The target is a tetratricopeptide repeat protein from Streptomyces, possibly just one domain of it. Its binding site spans helical surfaces near the C-terminus, where hydrophobic side chains lie among charged ones.

Target sequence: MRRVSGLDPQKVRQDAAERPADVAAQSAAADLDLVGGHVDDAFGRLVDTVRVTAGDDRNKARLHLLDLFEVVGAEDPRVTAARTALARVLF

The starting design is an 85-residue minibinder: SNEAALEALKVKAVNIVIEAEKAVAKMRRTGSKTGKAKRTKKKLIKALKELMKDVKNFPFYPGQEQSRANLEKSTELHLALVKAQ

Co-folded model of the target and the binder:
């Protein structure tokens, strides 16, 4: 382990790739995407996670995505696009 | 087209739902009795009732029954949630 107790970015991305419906893994990968400036990738990842999950997992994925919308800002066109994608999945 | 109109309704719904959830979280944190909270609550109830009317009046095509059900359930849930604050 290259870190004592923190997240390893390579492991985070590998876990997400291996487990597309694992909300914790996808949320961690989305956070890395966002910190790296890859906003559309972060949003697309969580929208896809909402698409393939149900029940509590789906709600957790949705709520994490909404948290990232707040970080980026409601007026950002990438947030607007992701809200549309989310609407198509939810309704 | 009907598909485009349904998408617009879904976008309207998600935007109202997001605002309702944000407002409820804030009211739970800081109280629902302030003048600002009361104005926000009134505005959201109006928006959710309008959304409910839009969903009721929308000409759903056969095959769109799940969309109707999801929109109805979410609108009703969030209206009740906001009113309860």
């Amino acid at each position: 382990m290259r870190r004592v107790s923190g997240l390893d970015p390579q492991k985070v991305r590998q876990d997400a790739a291996e487990r597309p419906a694992d909300v914790a893994a996808q949320s961690a990968a989305a956070d890395l995407d966002l910190v790296g400036g890859h906003v559309d990738d972060a949003f697309g990842r969580l929208v896809d996670t909402v698409r393939v999950t149900a029940g509590d997992d789906r709600n957790k994925a949705r709520l994490h995505l909404l948290d990232l919308f707040e970080v980026v800002g409601a007026e950002d066109p990438r947030v607007t696009a992701a809200r549309t994608a989310l609407a198509r999945v939810l309704f | 087209s009907n598909e485009a109109a349904l998408e617009a309704l879904k976008v309207k719904a998600v935007n109202i739902v997001i605002e309702a959830e944000k407002a409820v979280a804030k009211m739970r944190r800081t109280g629902s009795k302030t003048g600002k909270a009361k104005r926000t609550k009134k505005k959201l109830i109006k928006a959710l009732k309008e959304l409910m009317k839009d969903v009721k009046n929308f000409p759903f095509y056969p095959g769109q029954e799940q969309s109707r059900a999801n929109l109805e359930k979410s609108t009703e849930l969030h209206l009740a949630l906001v009113k309860a604050q």

The binder's first helix runs from target Arg88 across Ala87 and Leu66 to Arg62 and Glu70. Its first and third helices both meet the target's terminal residue, Phe91. All structures and binding effects here are estimates from computed models, not measurements. Each trial mutates the baseline, the best binder so far.

Provided the mutation Ser67 to Arg is present, the binder's hold is predicted to loosen greatly. Ser67, in the third helix, hydrogen-bonds to the backbone of target Phe91. With arginine, no reliable complex emerges, perhaps because the long side chain cannot make that close bond.

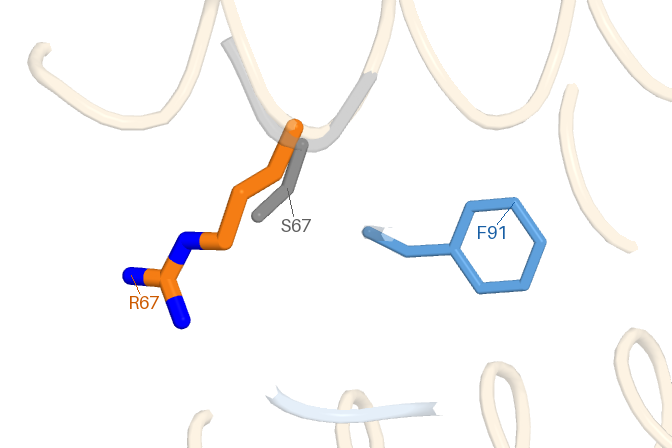
Ser67 to Arg near target Phe91, overlaid on the baseline pose, with the old side chain gray, the new one orange and target residues blue. These views use one predicted model apiece and draw its polar contacts as dashes; only those that persist from model to model count as bonds in the text.

Once Glu21 to Trp is considered, binding is expected to fall far below the baseline. This first-helix glutamate forms a salt bridge with target Arg62. Tryptophan trades the charge for bulk, which probably explains why the binder's placement becomes uncertain.

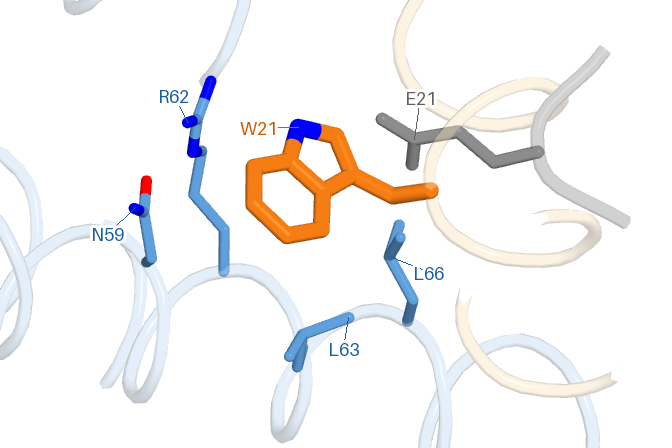
Glu21 to Trp beside target Asn59, Arg62, Leu63 and Leu66.

Taken together, Glu7 to Asp, Ala13 to Val and Leu71 to Met may well give tighter predicted binding. The shorter Asp7 keeps the salt bridge to target Arg88 and now also rests against it. Val13 and Met71 continue to contact target Phe91, while binder Val14 gains Phe91 and loses target Leu86. This trial cannot divide the credit, and all three mutations enter the baseline.

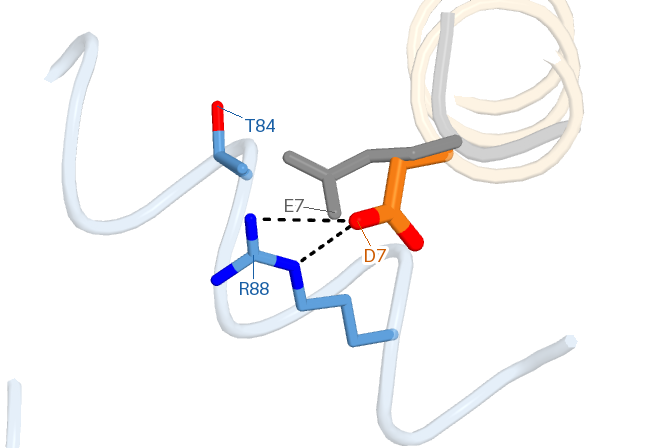
Glu7 to Asp with target Thr84 and Arg88.

If the binder undergoes Lys10 to Phe, the complex is predicted to form far less readily. Lys10, in the first helix, lies against target Ala87 and Phe91. A rigid ring may not fit there, and the variant finds no convincing position.

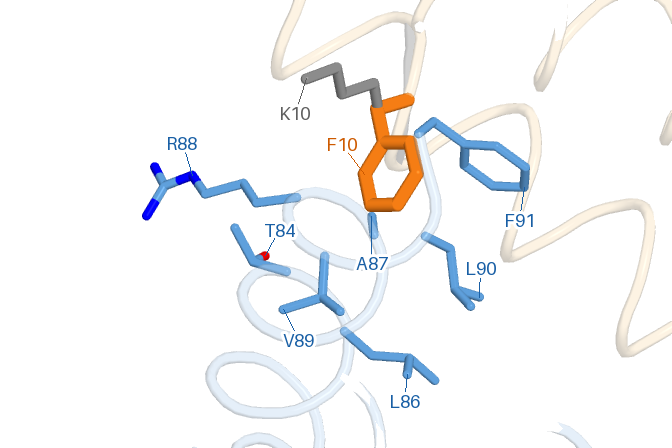
Lys10 to Phe, overlaid on the baseline pose, near target Ala87, Arg88 and Phe91.

For Lys10 to Glu, computed binding is much lower. No dependable arrangement replaces the lysine's packing. A negative charge might be unwelcome beside Phe91, which carries the target's terminal carboxylate.

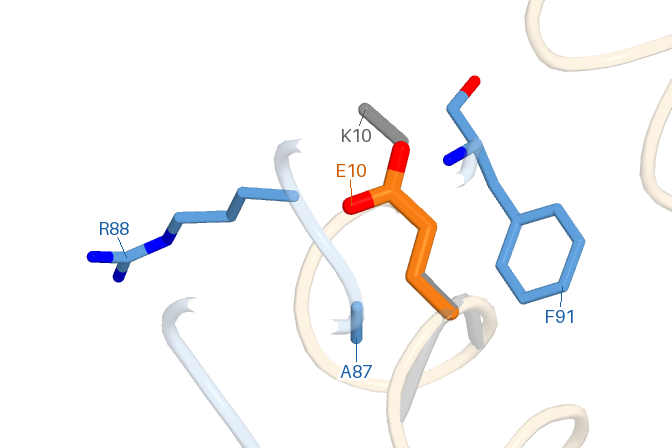
Lys10 to Glu, overlaid on the baseline pose, with target Ala87, Arg88 and Phe91.

One would expect the Ile18 to Val variant to bind more tightly than the baseline. Ile18, in the first helix, touches target Leu66 and Arg83, whereas valine touches only Leu66. Binder Lys22 also loses its close approach to the like-charged Arg83, and that relief may outweigh the loss of a hydrogen bond from binder Asn70 to the backbone of target Leu90. Val18 is carried forward.

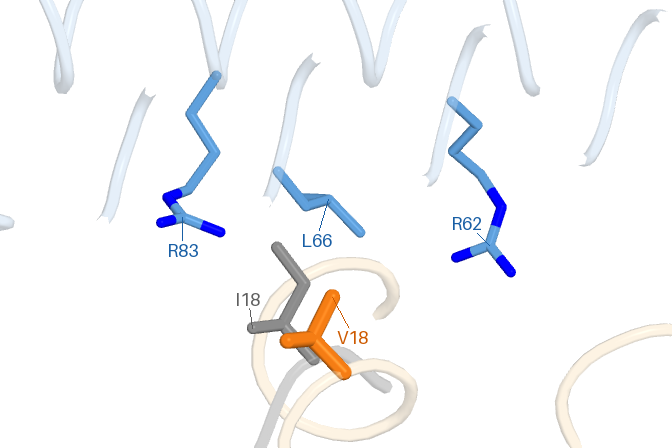
Ile18 to Val among target Arg62, Leu66 and Arg83.

With Lys10 to Ala present, the binder's grip is expected to weaken sharply. Alanine still meets target Ala87 and Phe91, and binder Asn70 regains its hydrogen bond to Leu90. These contacts do not explain the drop.

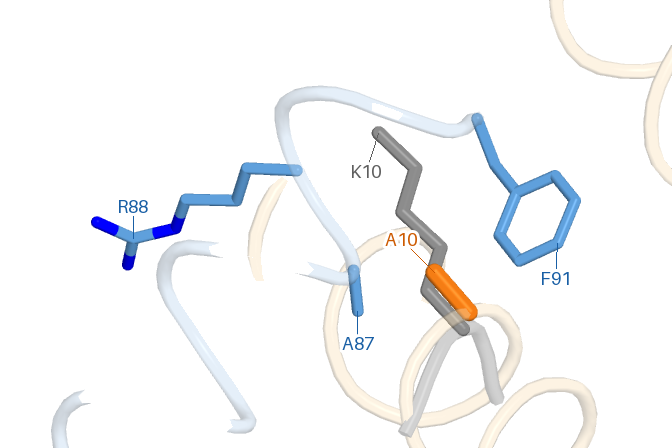
Lys10 to Ala with target Ala87, Arg88 and Phe91.

Once Val18 to Thr is made, predicted binding decreases. Threonine keeps the contact with target Leu66, and binder Val11 and Asn15 pick up contacts with target Arg83. However, threonine replaces a methyl with a hydroxyl, which likely suits the nonpolar leucine less well.

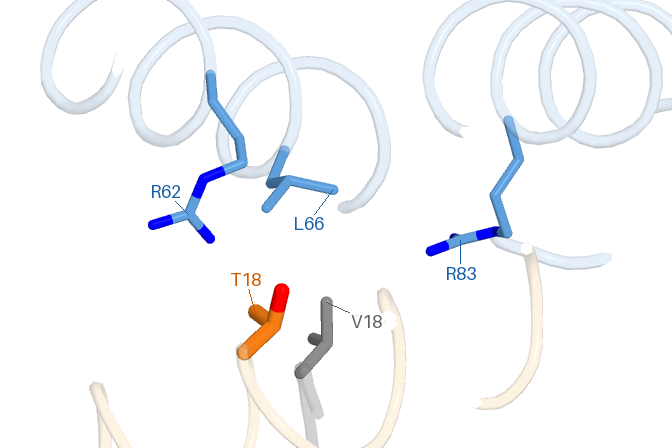
Val18 to Thr among target Arg62, Leu66 and Arg83.

Taken alone, Asp7 to Glu may well lower the modelled affinity. The restored glutamate still pairs with target Arg88 but packs against Thr84 instead, and binder Asn70's bond to Leu90 returns. This reversal isolates one of the three earlier mutations and suggests that the shorter acid fits Arg88 better.

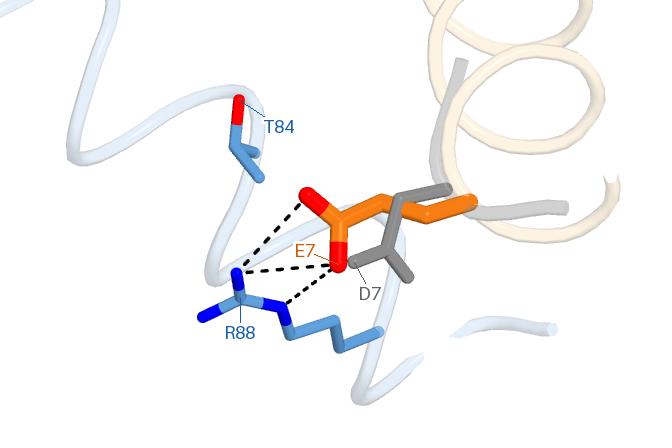
Asp7 to Glu with target Thr84 and Arg88.

If the binder takes on Lys10 to Tyr, Val13 to Ile and Asn70 to Leu, the complex is expected to form much less readily. All three original residues touch target Phe91, and the variant cannot be placed with confidence. Crowding around that ring is plausible, though no single mutation can be blamed.

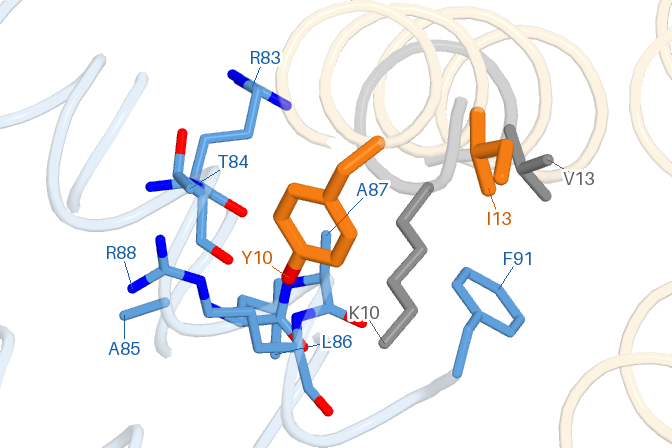
Lys10 to Tyr and Val13 to Ile, overlaid on the baseline pose, near target Ala87, Arg88 and Phe91.

For Val14 to Ile, Val18 to Pro and Glu21 to Lys together, predicted binding is far lower. The original residues contact target Ala87 and Phe91, Leu66, and Arg62, respectively, and the variant has no trustworthy binding geometry. Proline can disrupt a helix, and lysine would repel Arg62, but their effects are not separated here.

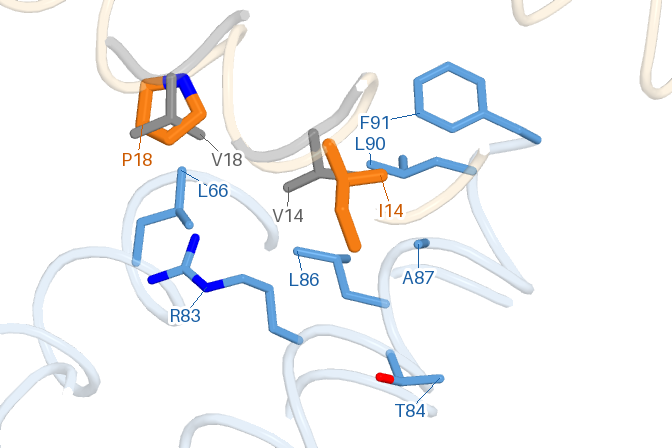
Val14 to Ile and Val18 to Pro, overlaid on the baseline pose, near target Leu66, Leu86, Ala87 and Phe91.

One would expect the Lys22 to Glu variant to bind more weakly. Lys22, in the first helix, forms a salt bridge with target Glu70. Glutamate makes no lasting target contact, consistent with turning an attraction into a repulsion.

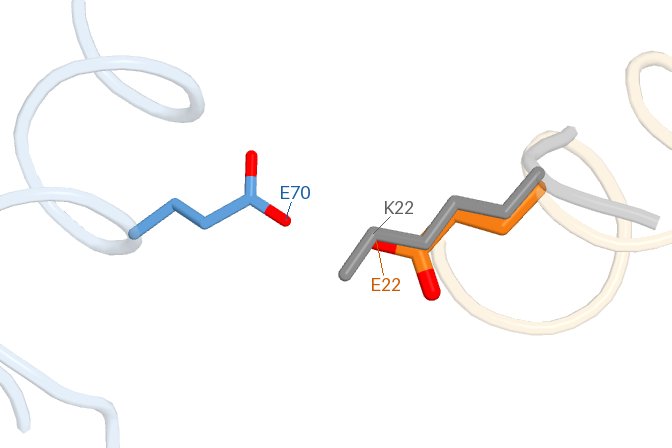
Lys22 to Glu opposite target Glu70.

Provided Ser67 to Asp is present, the modelled hold loosens severely. The binder no longer settles into a clear position. Aspartate cannot donate a hydrogen bond as serine can, and it may repel the terminal carboxylate of target Phe91.

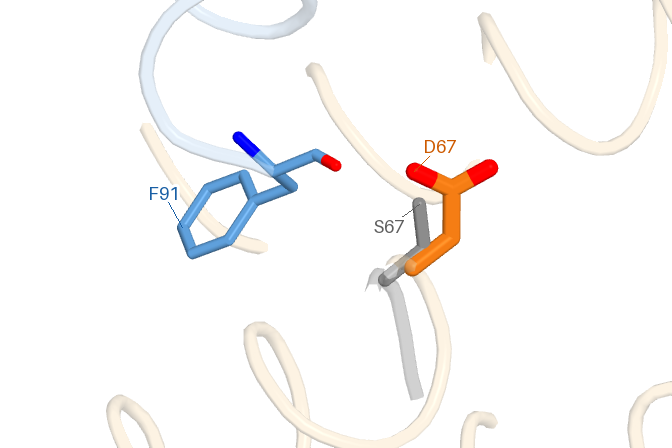
Ser67 to Asp beside target Phe91.

Once Ser67 to Phe is considered, binding is expected to decrease steeply. Phenylalanine has no hydroxyl for the backbone of target Phe91, and the complex is again poorly defined. Positive, negative and aromatic replacements all fare badly, suggesting a need for something small and polar.

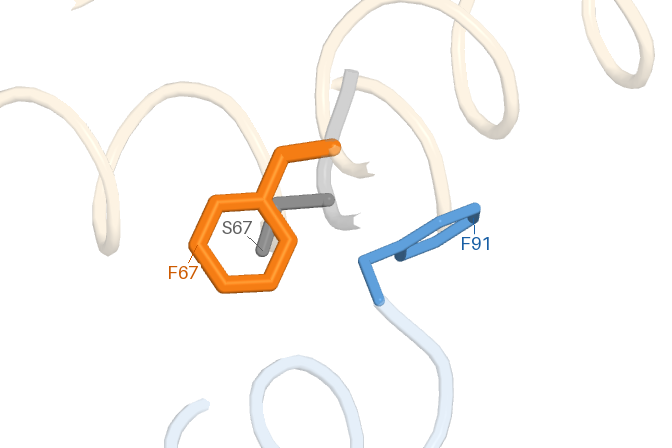
Ser67 to Phe beside target Phe91.

On its own, Val11 to His may well leave the modelled binding far weaker. Val11, in the first helix, sits against target Thr84. Histidine yields no credible complex, possibly because its larger, polar ring does not fit that space.

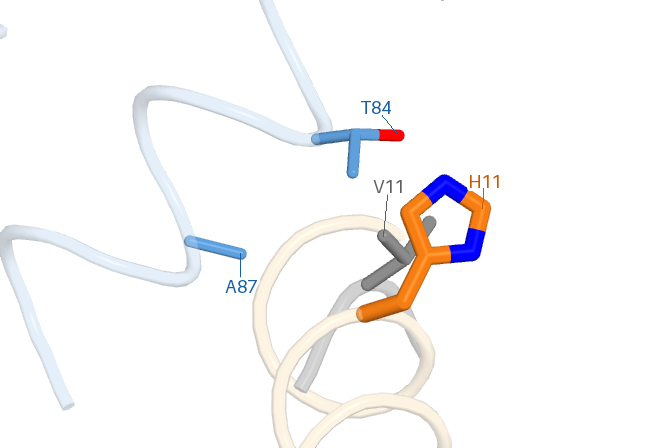
Val11 to His with target Thr84 and Ala87.

If the binder undergoes Val14 to Leu, the complex is predicted to form more readily. Valine contacts target Ala87 and Phe91, while leucine contacts Ala87 and Leu86. Its longer reach toward Leu86 and its stronger helix preference may both help, although binder Ser74 also loses touch with Phe91. Leu14 joins the baseline.

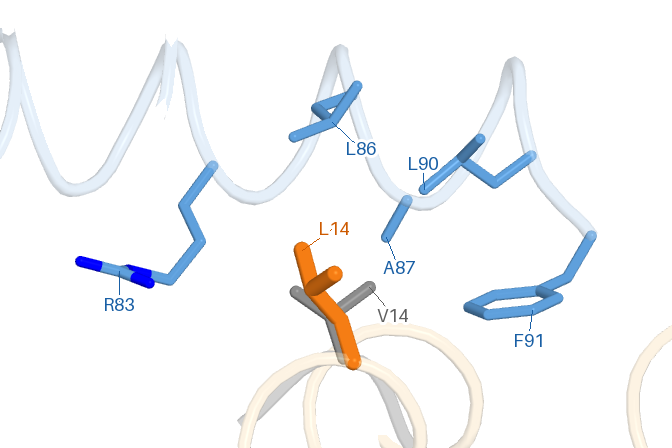
Val14 to Leu among target Arg83, Leu86, Ala87, Leu90 and Phe91.

For Lys10 to Ser, computed binding is about steady, and the baseline keeps lysine. Serine preserves the contacts with target Ala87 and Phe91, so neither length nor positive charge seems essential here. The contacts do not show why serine is tolerated when alanine, tried on an earlier baseline, is not.

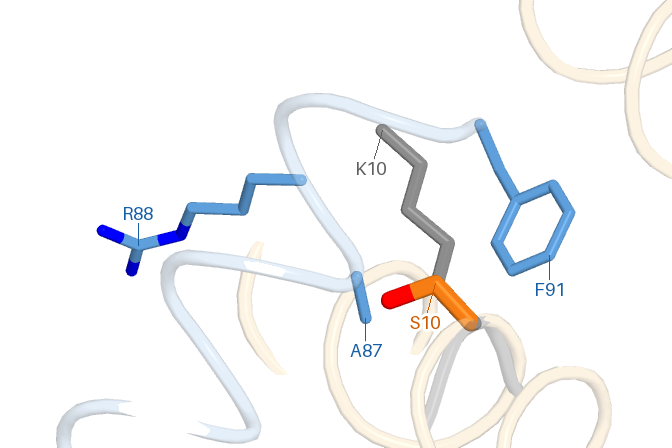
Lys10 to Ser with target Ala87, Arg88 and Phe91.

One would expect a variant combining Asp7 to Tyr, Leu14 to Ile and Asn15 to Asp to bind much more weakly. Its placement is unresolved. Tyrosine cannot keep the salt bridge to target Arg88, and isoleucine reshapes the side chain facing Leu86 and Ala87, while Asn15 only grazes Arg83 to begin with. Each mutation's share is unknown.

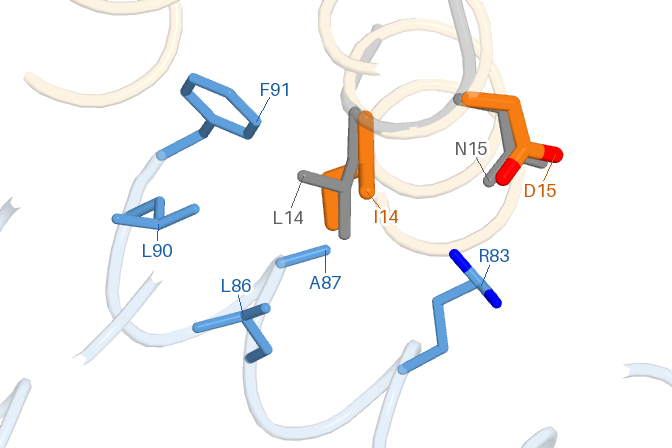
Leu14 to Ile and Asn15 to Asp, overlaid on the baseline pose, near target Arg83, Leu86 and Ala87.

The best design overall carries Glu7 to Asp, Ala13 to Val, Val14 to Leu, Ile18 to Val and Leu71 to Met. It is predicted to bind far better than the starting design, with a confidently modelled interface.

Final sequence: SNEAALDALKVKVLNIVVEAEKAVAKMRRTGSKTGKAKRTKKKLIKALKELMKDVKNFPFYPGQEQSRANMEKSTELHLALVKAQ

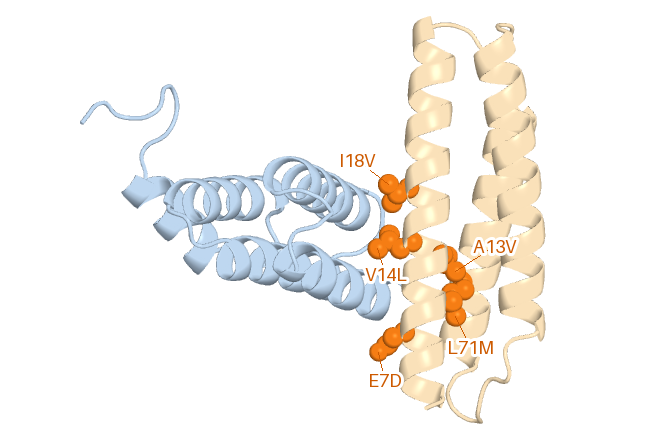
The final complex, with the target pale blue, the binder pale orange and side chains that differ from the start as orange spheres.

Against this target, the predictions favor a hydrophobic stripe on the binder's first helix: Val11 against target Thr84, Leu14 against Leu86 and Ala87, and Val18 against Leu66. Complementary charges flank it, with binder Asp7 facing Arg88, Glu21 facing Arg62 and Lys22 facing Glu70. Target Phe91 is best served by serine at binder position 67 for its backbone, with lysine or serine at 10. Binder Val13, Asn70 and Met71 complete that enclosure, though none is tested alone.

The predictions argue against aromatic rings at binder positions 10, 11, 21 and 67, charge at 67, glutamate or alanine at 10, a hydroxyl at 18 and charge reversal at 22. Fit appears to matter more than added contacts, since the shorter side chain is favored at positions 7 and 18 and the longer one at 14.